# Nanobody design against an Actinomycetes glyoxalase-family protein

The target is a glyoxalase/fosfomycin resistance/dioxygenase domain-containing protein from Actinomycetes. Its binding site spans a helix face, neighbouring strands and the surrounding loops.

Target sequence: MDASLDLVVLYTEQVEACREFYAHLGLPLVAEKHGDGPLHHAAVLANGTVVEIYPGTAGRTTDRLRLAFTVAAAADLPAGTHRLEDPDGRVVIVTAR

Starting nanobody (VHH): QVQLVETGGGLVQPGGSLRLSCTASGFPFFFNTLRWVRQAPGKGLEWLSGISSLGTSTTYADSVKGRFTISRDNAKNTLYLQMNSLQPDDTAVYFCAAPDTTNLDAESGDDVFGYWGQGTQVTVSS

The two are predicted to dock like this:
């Protein structure tokens, strides 16, 4: 039995800024709302892993986390591996192909 | 090739204003933090201001807080510093700085800023 990663949730005080950052990387973020819960965003990656951007409050955010993605290259993100920094200061390693 | 080009410096009288620009290329500008730094004649480097990847967070050194405003225009790959109430002590070469995005092991924070422009001179004198 092999483990897989099914879900990562980024709790942030800057939901829209993080949504824009990760959407610009190529994550297929879709707005979601479950019952009385807050509006948040979810992307299903090519391998089935879900990444969510979810509202948090001061002292109740994900804080430091390092993630790596493989994405399509673009004019503002040429082919290669890049150390990027999201709006909350998280290091994001991106391999653009 | 990463290029950072500062413009907008010049001679200004005390109390005057200037707006500096930094145009970036060869660097994933949208996805990273940026800073302004200055070096007065015969002095070391002084950090002035920083701005997050989408411009939603800004920081300032106490020496410039309330007088200087950092901003960015991601569509133009351009960083700005609006400088008001300039005084002779603000005379310096002003640099924009960007992280070295090839240093994959570096943590976030101060030690990752490895790209610098040529600088633009600001002179505040009567």
């Amino acid at each position: 039995m092999d483990a897989s990663l099914d879900l990562v949730v980024l709790y942030t005080e800057q939901v829209e800024a993080c949504r824009e950052f990760y959407a610009h990387l190529g994550l297929p973020l879709v707005a979601e709302k479950h019952g009385d819960g807050p509006l948040h965003h979810a992307a299903v990656l090519a391998n089935g892993t879900v990444v969510e951007i979810y509202p948090g409050t001061a002292g109740r955010t994900t804080d430091r986390l390092r993630l790596a993605f493989t994405v399509a290259a673009a004019a503002d993100l040429p082919a290669g591996t890049h150390r990027l920094e999201d709006p909350d200061g998280r290091v994001v390693i991106v391999t653009a192909r | 090739q990463v290029q950072l080009v500062e413009t907008g410096g010049g001679l200004v009288q005390p109390g005057g204003s200037l707006r500096l620009s930094c145009t970036a290329s060869g660097f994933p500008f949208f996805f990273n933090t940026l800073r302004w730094v200055r070096q007065a004649p015969g002095k070391g480097l002084e950090w002035l201001s920083g701005i997050s990847s989408l411009g939603t967070s800004t920081t300032y050194a106490d020496s410039v807080k309330g007088r200087f405003t950092i901003s960015r225009d991601n569509a133009k790959n351009t960083l700005y510093l609006q400088m008001n109430s300039l005084q002779p002590d603000d005379t310096a070469v002003y640099f924009c700085a960007a992280p070295d995005t090839t240093n994959l092991d570096a943590e976030s924070g101060d030690d990752v800023f490895g790209y610098w422009g040529q600088g633009t001179q600001v002179t505040v004198s009567s």

Numbering is sequential along each chain, with no antibody scheme applied. All structures and binding effects here are computed predictions, not laboratory measurements. Each step mutates the template, meaning the best binder so far.

## 1. Pro28Glu

Let's start with Pro28Glu in the binder's CDR1, where proline rests against target Leu77 and Leu84. It is predicted to hurt binding, so the template stays. Glutamate keeps the Leu84 contact and hydrogen bonds to target His82, but leaves Leu77. A charged group probably suits these leucines less than a nonpolar ring does.

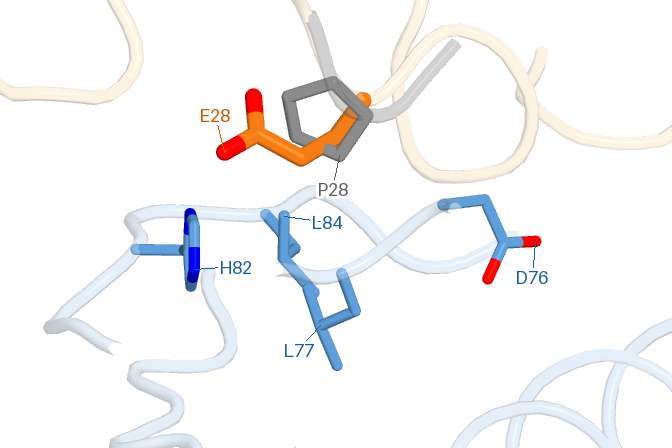
Pro28Glu, with the old side chain gray, the new one orange, and target Asp76, Leu77, His82 and Leu84 blue. Throughout, dashed lines are the polar contacts of just the one model drawn; the description keeps to bonds found in a majority of the models.

## 2. Leu104Ser

This step concerns CDR3 Leu104, which lies against target Thr81, His82, Arg83 and Ile93 and bonds through its backbone to Arg66. With serine, predicted binding worsens sharply, and the mutation is dropped. Only the Ile93 contact survives, suggesting that serine is too small and polar to cover these strands.

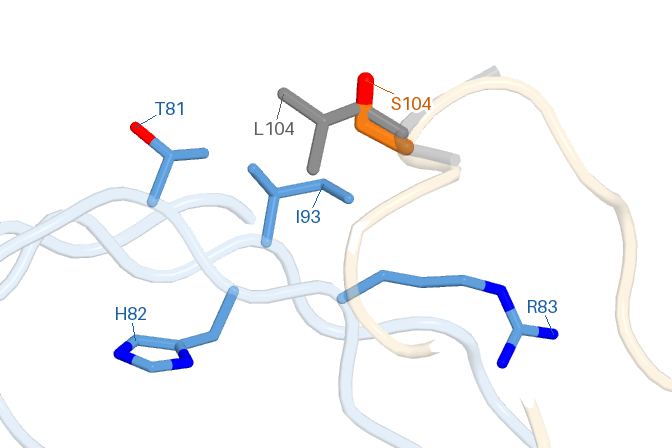
Leu104Ser beside target Thr81, His82, Arg83 and Ile93.

## 3. Phe31Asn, Ser53Met and Glu107Ala

Binder Phe31 sits among target Phe21, His24, Leu25, Leu77 and Leu84. Binder Ser53 touches target Phe21 and bonds to the Glu85 backbone, while binder Glu107 pairs with target Arg64. The triple mutant is predicted to be a far worse binder and is discarded. It cannot be placed reliably on the target, so its contacts are unknown and no single mutation can be blamed.

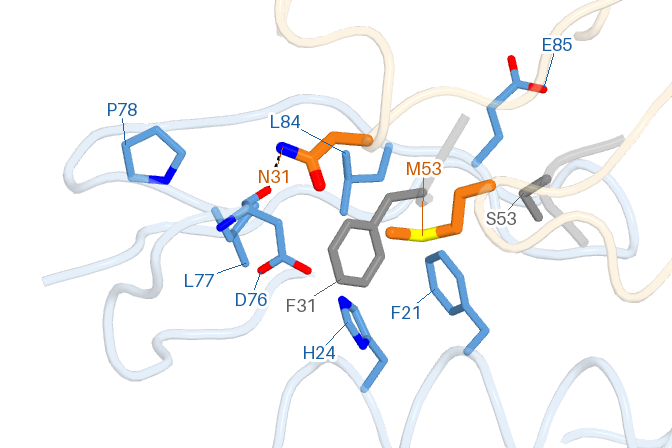
Phe31Asn and Ser53Met with target Phe21, His24, Leu77, Leu84 and Glu85.

## 4. Asn103Tyr and Ala106Tyr

In CDR3, Asn103 grazes target Arg83, and the Ala106 backbone bonds to target Arg66 and Arg83. Prediction places the double tyrosine mutant far below the template, which stands. Tyr103 remains peripheral, while Tyr106 meets target Ile93 but loses the Arg83 bond. Binder Asn32, Ser53 and Leu104 also lose hydrogen bonds, so the added bulk may shift the whole nanobody.

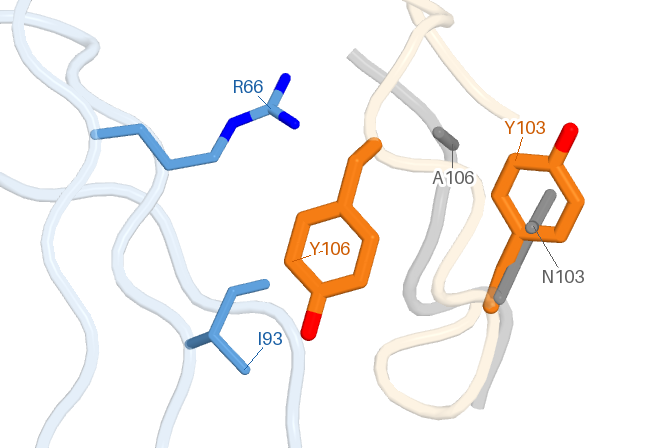
Ala106Tyr and Asn103Tyr, with the old binder overlaid on the new pose, near target Arg66 and Ile93.

## 5. Pro28Trp and Leu54Gln

Binder Pro28 touches target Leu77 and Leu84, and CDR2 Leu54 lies on the target helix at Ala17, Glu20 and Phe21. Following these mutations, the nanobody is expected to bind much more weakly, and neither is kept. Trp28 moves to target Asp76, Pro78 and His82, Gln54 touches target Ala17 and Pro87, and binder Ser53 loses its bond to Glu85. Lost hydrophobic packing at either position could be responsible.

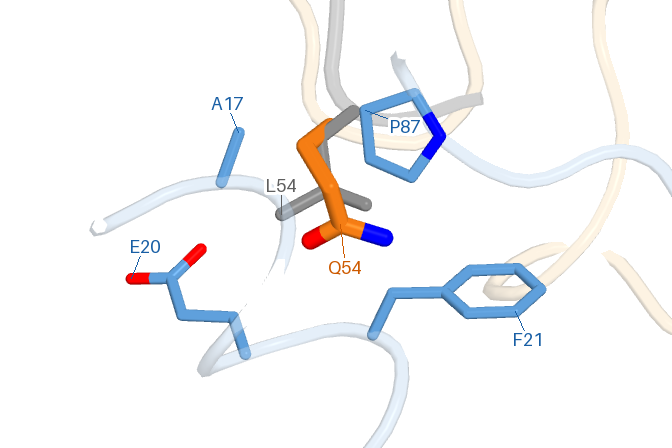
Leu54Gln with target Ala17, Glu20, Phe21 and Pro87.

## 6. Leu54Val and Ser108Asp

Here the helix-facing Leu54 becomes valine, and CDR3 Ser108, which bonds to the target's Gly89 backbone, becomes aspartate. Modelled binding is enhanced, making this the template. Val54 fits against target Ala17, Phe21 and Pro87, while Asp108 forms salt bridges with target Arg64 and Arg66. Binder Phe30, Ser53 and Ser57 gain contacts too. Charge pairing and a closer CDR2 fit may both contribute.

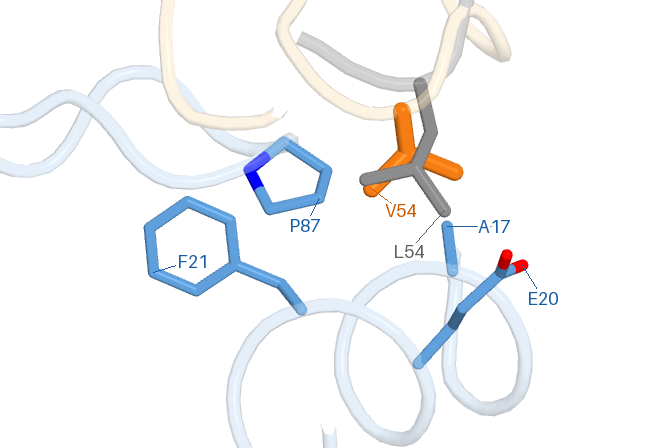
Leu54Val with target Ala17, Glu20, Phe21 and Pro87.

## 7. Ser52Gly and Val54Leu

Let's turn to Ser52Gly and Val54Leu in CDR2. Both old residues touch target Pro87, and the valine also meets Ala17 and Phe21. The pair is predicted to hurt binding badly and is dropped. Gly52 makes no lasting contact, Leu54 trades target Pro87 for Glu20, and binder Ser53 loses its bond to the target's Asp86 backbone. CDR2 probably sits less snugly against this loop.

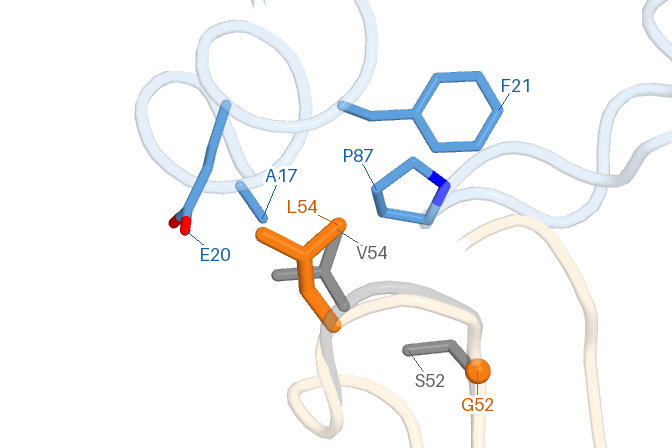
Val54Leu and Ser52Gly near target Ala17, Glu20, Phe21 and Pro87.

## 8. Phe30Asp

The subject here is CDR1 Phe30, whose ring covers target Glu20, Phe21 and His24. With aspartate, computed binding worsens greatly, so phenylalanine stays. Asp30 retains only His24 and lies near target Asp76. Lost helix packing and repulsion between like charges are the likely costs.

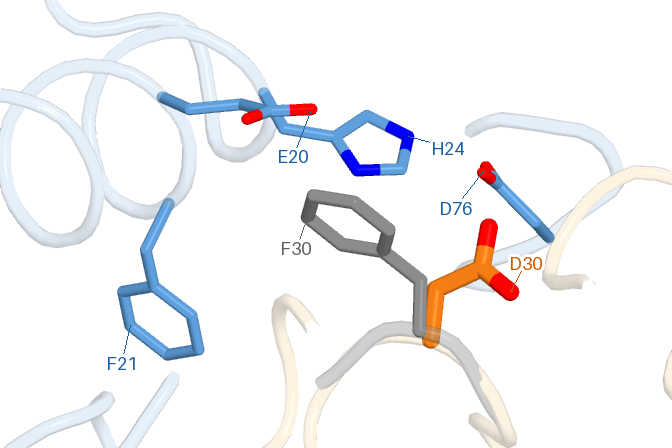
Phe30Asp with target Glu20, Phe21, His24 and Asp76.

## 9. Thr33Pro, Ser52Arg and Ser57Arg

Binder Thr33 touches target Glu85, binder Ser52 touches target Pro87, and binder Ser57 bonds to target Gln14. The triple mutant is predicted to be a better binder and becomes the template. Pro33 stays against Glu85, Arg52 bonds to the target's Asp88 backbone, and Arg57 forms salt bridges with target Glu13 and Asp88. Arginines plausibly suit this acidic patch, and proline may stiffen CDR1, but their contributions are not separated here.

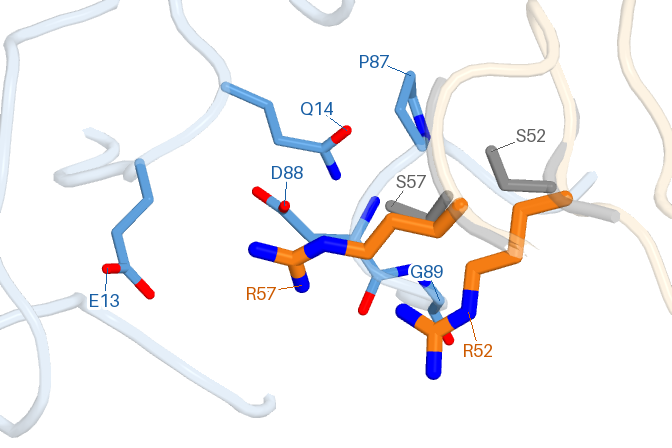
Ser57Arg and Ser52Arg with target Glu13, Gln14, Pro87 and Asp88.

## 10. Arg57Thr

CDR2 Arg57 pairs with target Glu13 and Asp88 and leans on Gln14. Prediction places Arg57Thr about level with the template, which is retained. Threonine gives up the salt bridges and hydrogen bonds to Gln14. Either that bond compensates or the bridges add little.

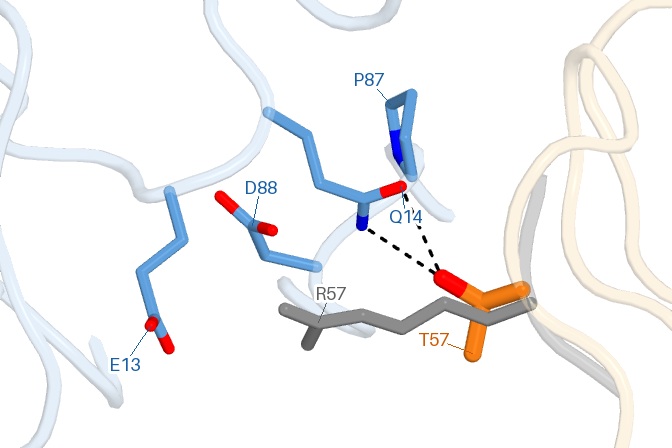
Arg57Thr with target Glu13, Gln14, Pro87 and Asp88.

## 11. Arg57Tyr

Tyrosine now replaces the same arginine, the partner of target Glu13, Gln14 and Asp88. Following this mutation, the nanobody is expected to bind about as strongly as before, and Arg57 stays. Tyr57 only brushes Gln14, which suggests that the salt bridges are dispensable, perhaps because water competes for those charges.

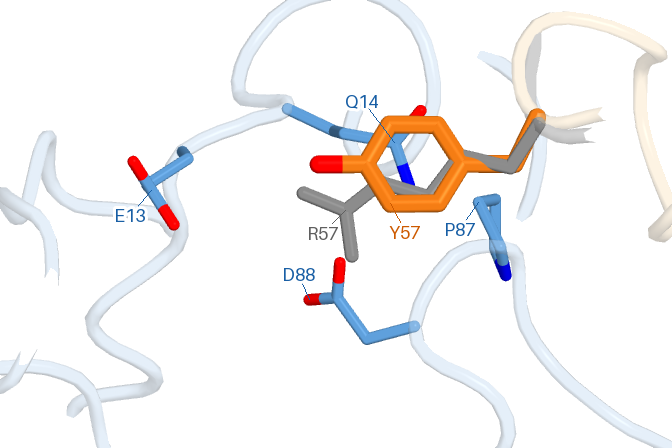
Arg57Tyr with target Glu13, Gln14, Pro87 and Asp88.

## 12. Phe31Trp

Here Phe31Trp is examined, at the CDR1 position nestled among target Phe21, His24, Leu25, Leu77 and Leu84. Modelled binding is essentially unaffected, and the template stands. Tryptophan keeps these contacts and the backbone bond with target Glu85, reaches Asp76 and bonds to the Phe21 backbone. The pocket apparently accepts a larger ring without rewarding it.

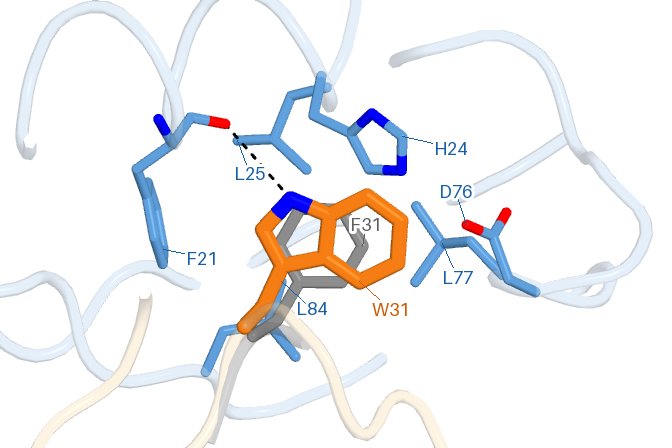
Phe31Trp among target Phe21, His24, Leu25, Asp76, Leu77 and Leu84.

## 13. Phe31Val

Let's consider valine in place of binder Phe31, which fills that pocket and pairs backbones with target Glu85. It is predicted to hurt binding severely and is rejected. Val31 loses target Leu25, Leu77 and the Glu85 bond, and binder Pro28, Phe30 and Leu104 also lose contacts. Since tryptophan is tolerated, the pocket probably needs a large side chain.

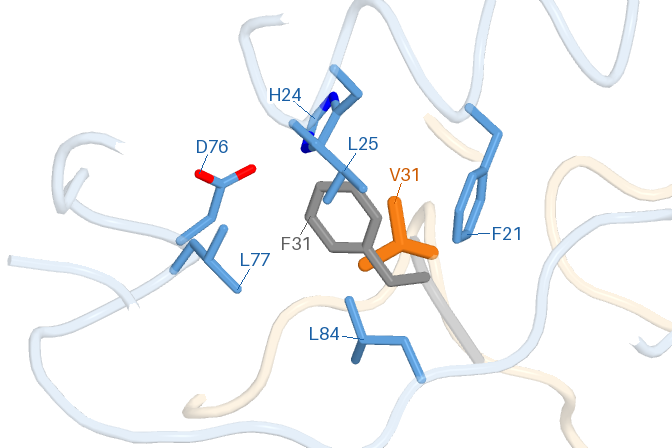
Phe31Val among target Phe21, His24, Leu25, Asp76, Leu77 and Leu84.

## 14. Pro33Asn

This step concerns CDR1 Pro33, which rests on target Glu85. With asparagine, predicted binding worsens greatly, so proline stays. Asn33 adds a hydrogen bond to Glu85, but binder Phe31 loses its backbone bond with that residue, and binder Arg52 loses its packing against target Asp88. Loop shape may matter more here than an extra polar contact.

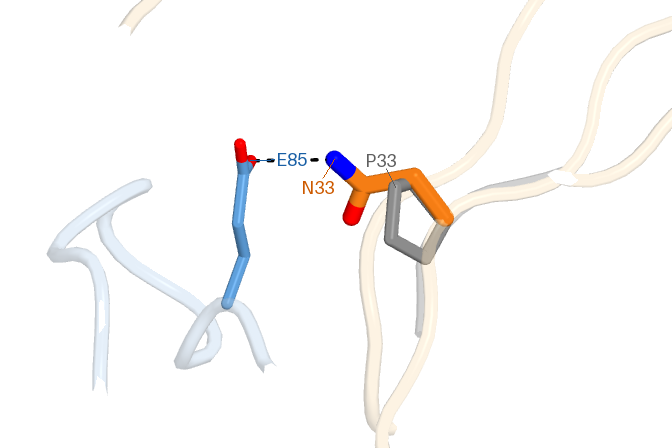
Pro33Asn beside target Glu85.

## 15. Phe113Tyr

CDR3 Phe113 has no persistent contact with the target. The tyrosine mutant is predicted to be a better binder and becomes the template. Tyr113 makes no lasting contact either, and the salt bridges from binder Arg57 to target Asp88 and from binder Asp108 to target Arg66 disappear. The contacts do not explain the gain.

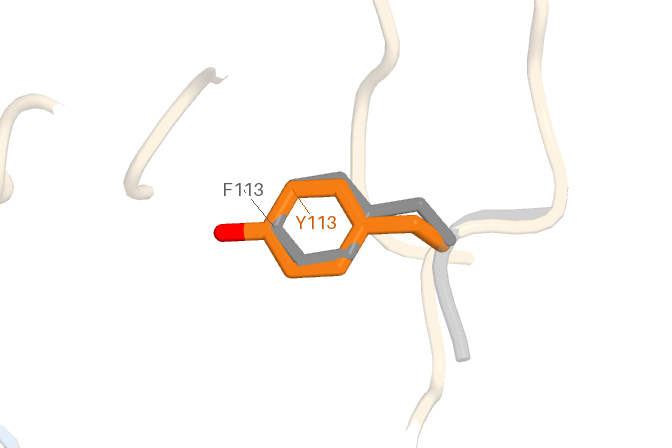
Phe113Tyr, with no target residue near enough to be drawn.

## 16. Pro33Arg and Asp108Trp

Binder Pro33 rests on target Glu85, and binder Asp108 pairs with target Arg64. Prediction places the double mutant far below the template, and it is dropped. Arg33 gains a salt bridge with Glu85, while Trp108 leaves Arg64 for target Asp88 and Gly89. Losing proline's rigidity, aspartate's charge or both may outweigh the new bridge.

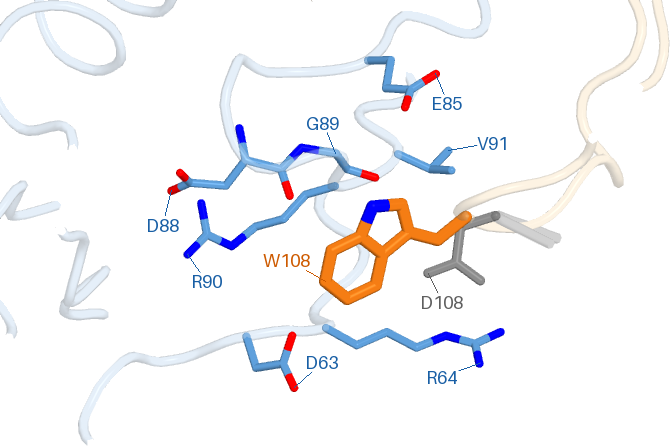
Asp108Trp with target Arg64, Glu85, Asp88 and Gly89.

## The resulting design

The best design is the template from step 15, which is predicted to bind far better than the starting nanobody. It carries Thr33Pro, Ser52Arg, Leu54Val, Ser57Arg, Ser108Asp and Phe113Tyr.

Final sequence: QVQLVETGGGLVQPGGSLRLSCTASGFPFFFNPLRWVRQAPGKGLEWLSGIRSVGTRTTYADSVKGRFTISRDNAKNTLYLQMNSLQPDDTAVYFCAAPDTTNLDAEDGDDVYGYWGQGTQVTVSS

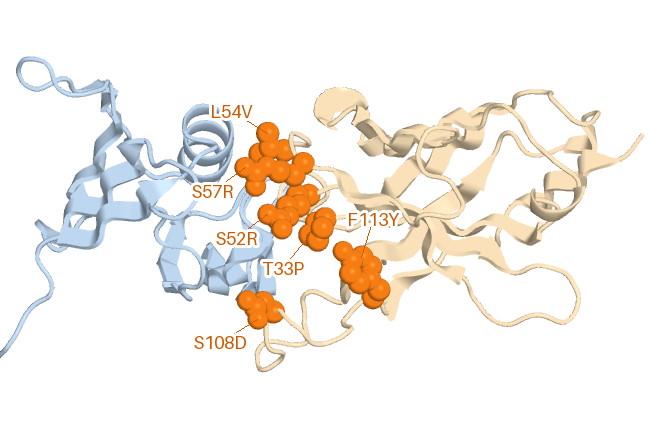
The whole final complex, with the target pale blue, the binder pale orange and side chains that differ from the start as orange spheres.

## What this target wants from a binder

The predictions favor large hydrophobic anchors on the binder: Phe30 on the target helix, phenylalanine or tryptophan at 31 in the pocket beside it, and Leu104 across the strands. Backbone hydrogen bonds from binder Phe31 to target Glu85 and from binder Thr101 to target Arg83 accompany them.

Around these anchors, the favored binders carry Pro33, Arg52 and a compact Val54 along the target's Glu85 to Asp88 stretch, with acidic Glu107 and Asp108 facing target Arg64. Support for most of these comes only from combined mutations. Binder position 57 accepts arginine, threonine or tyrosine, and tyrosine is preferred at 113 for reasons that remain unclear.

The predictions disfavor acids at binder positions 28 and 30, small residues at 31 and 104, asparagine at 33, and tyrosines at 103 and 106 together. A new hydrogen bond or salt bridge is not expected to help much if it costs hydrophobic packing or backbone pairing.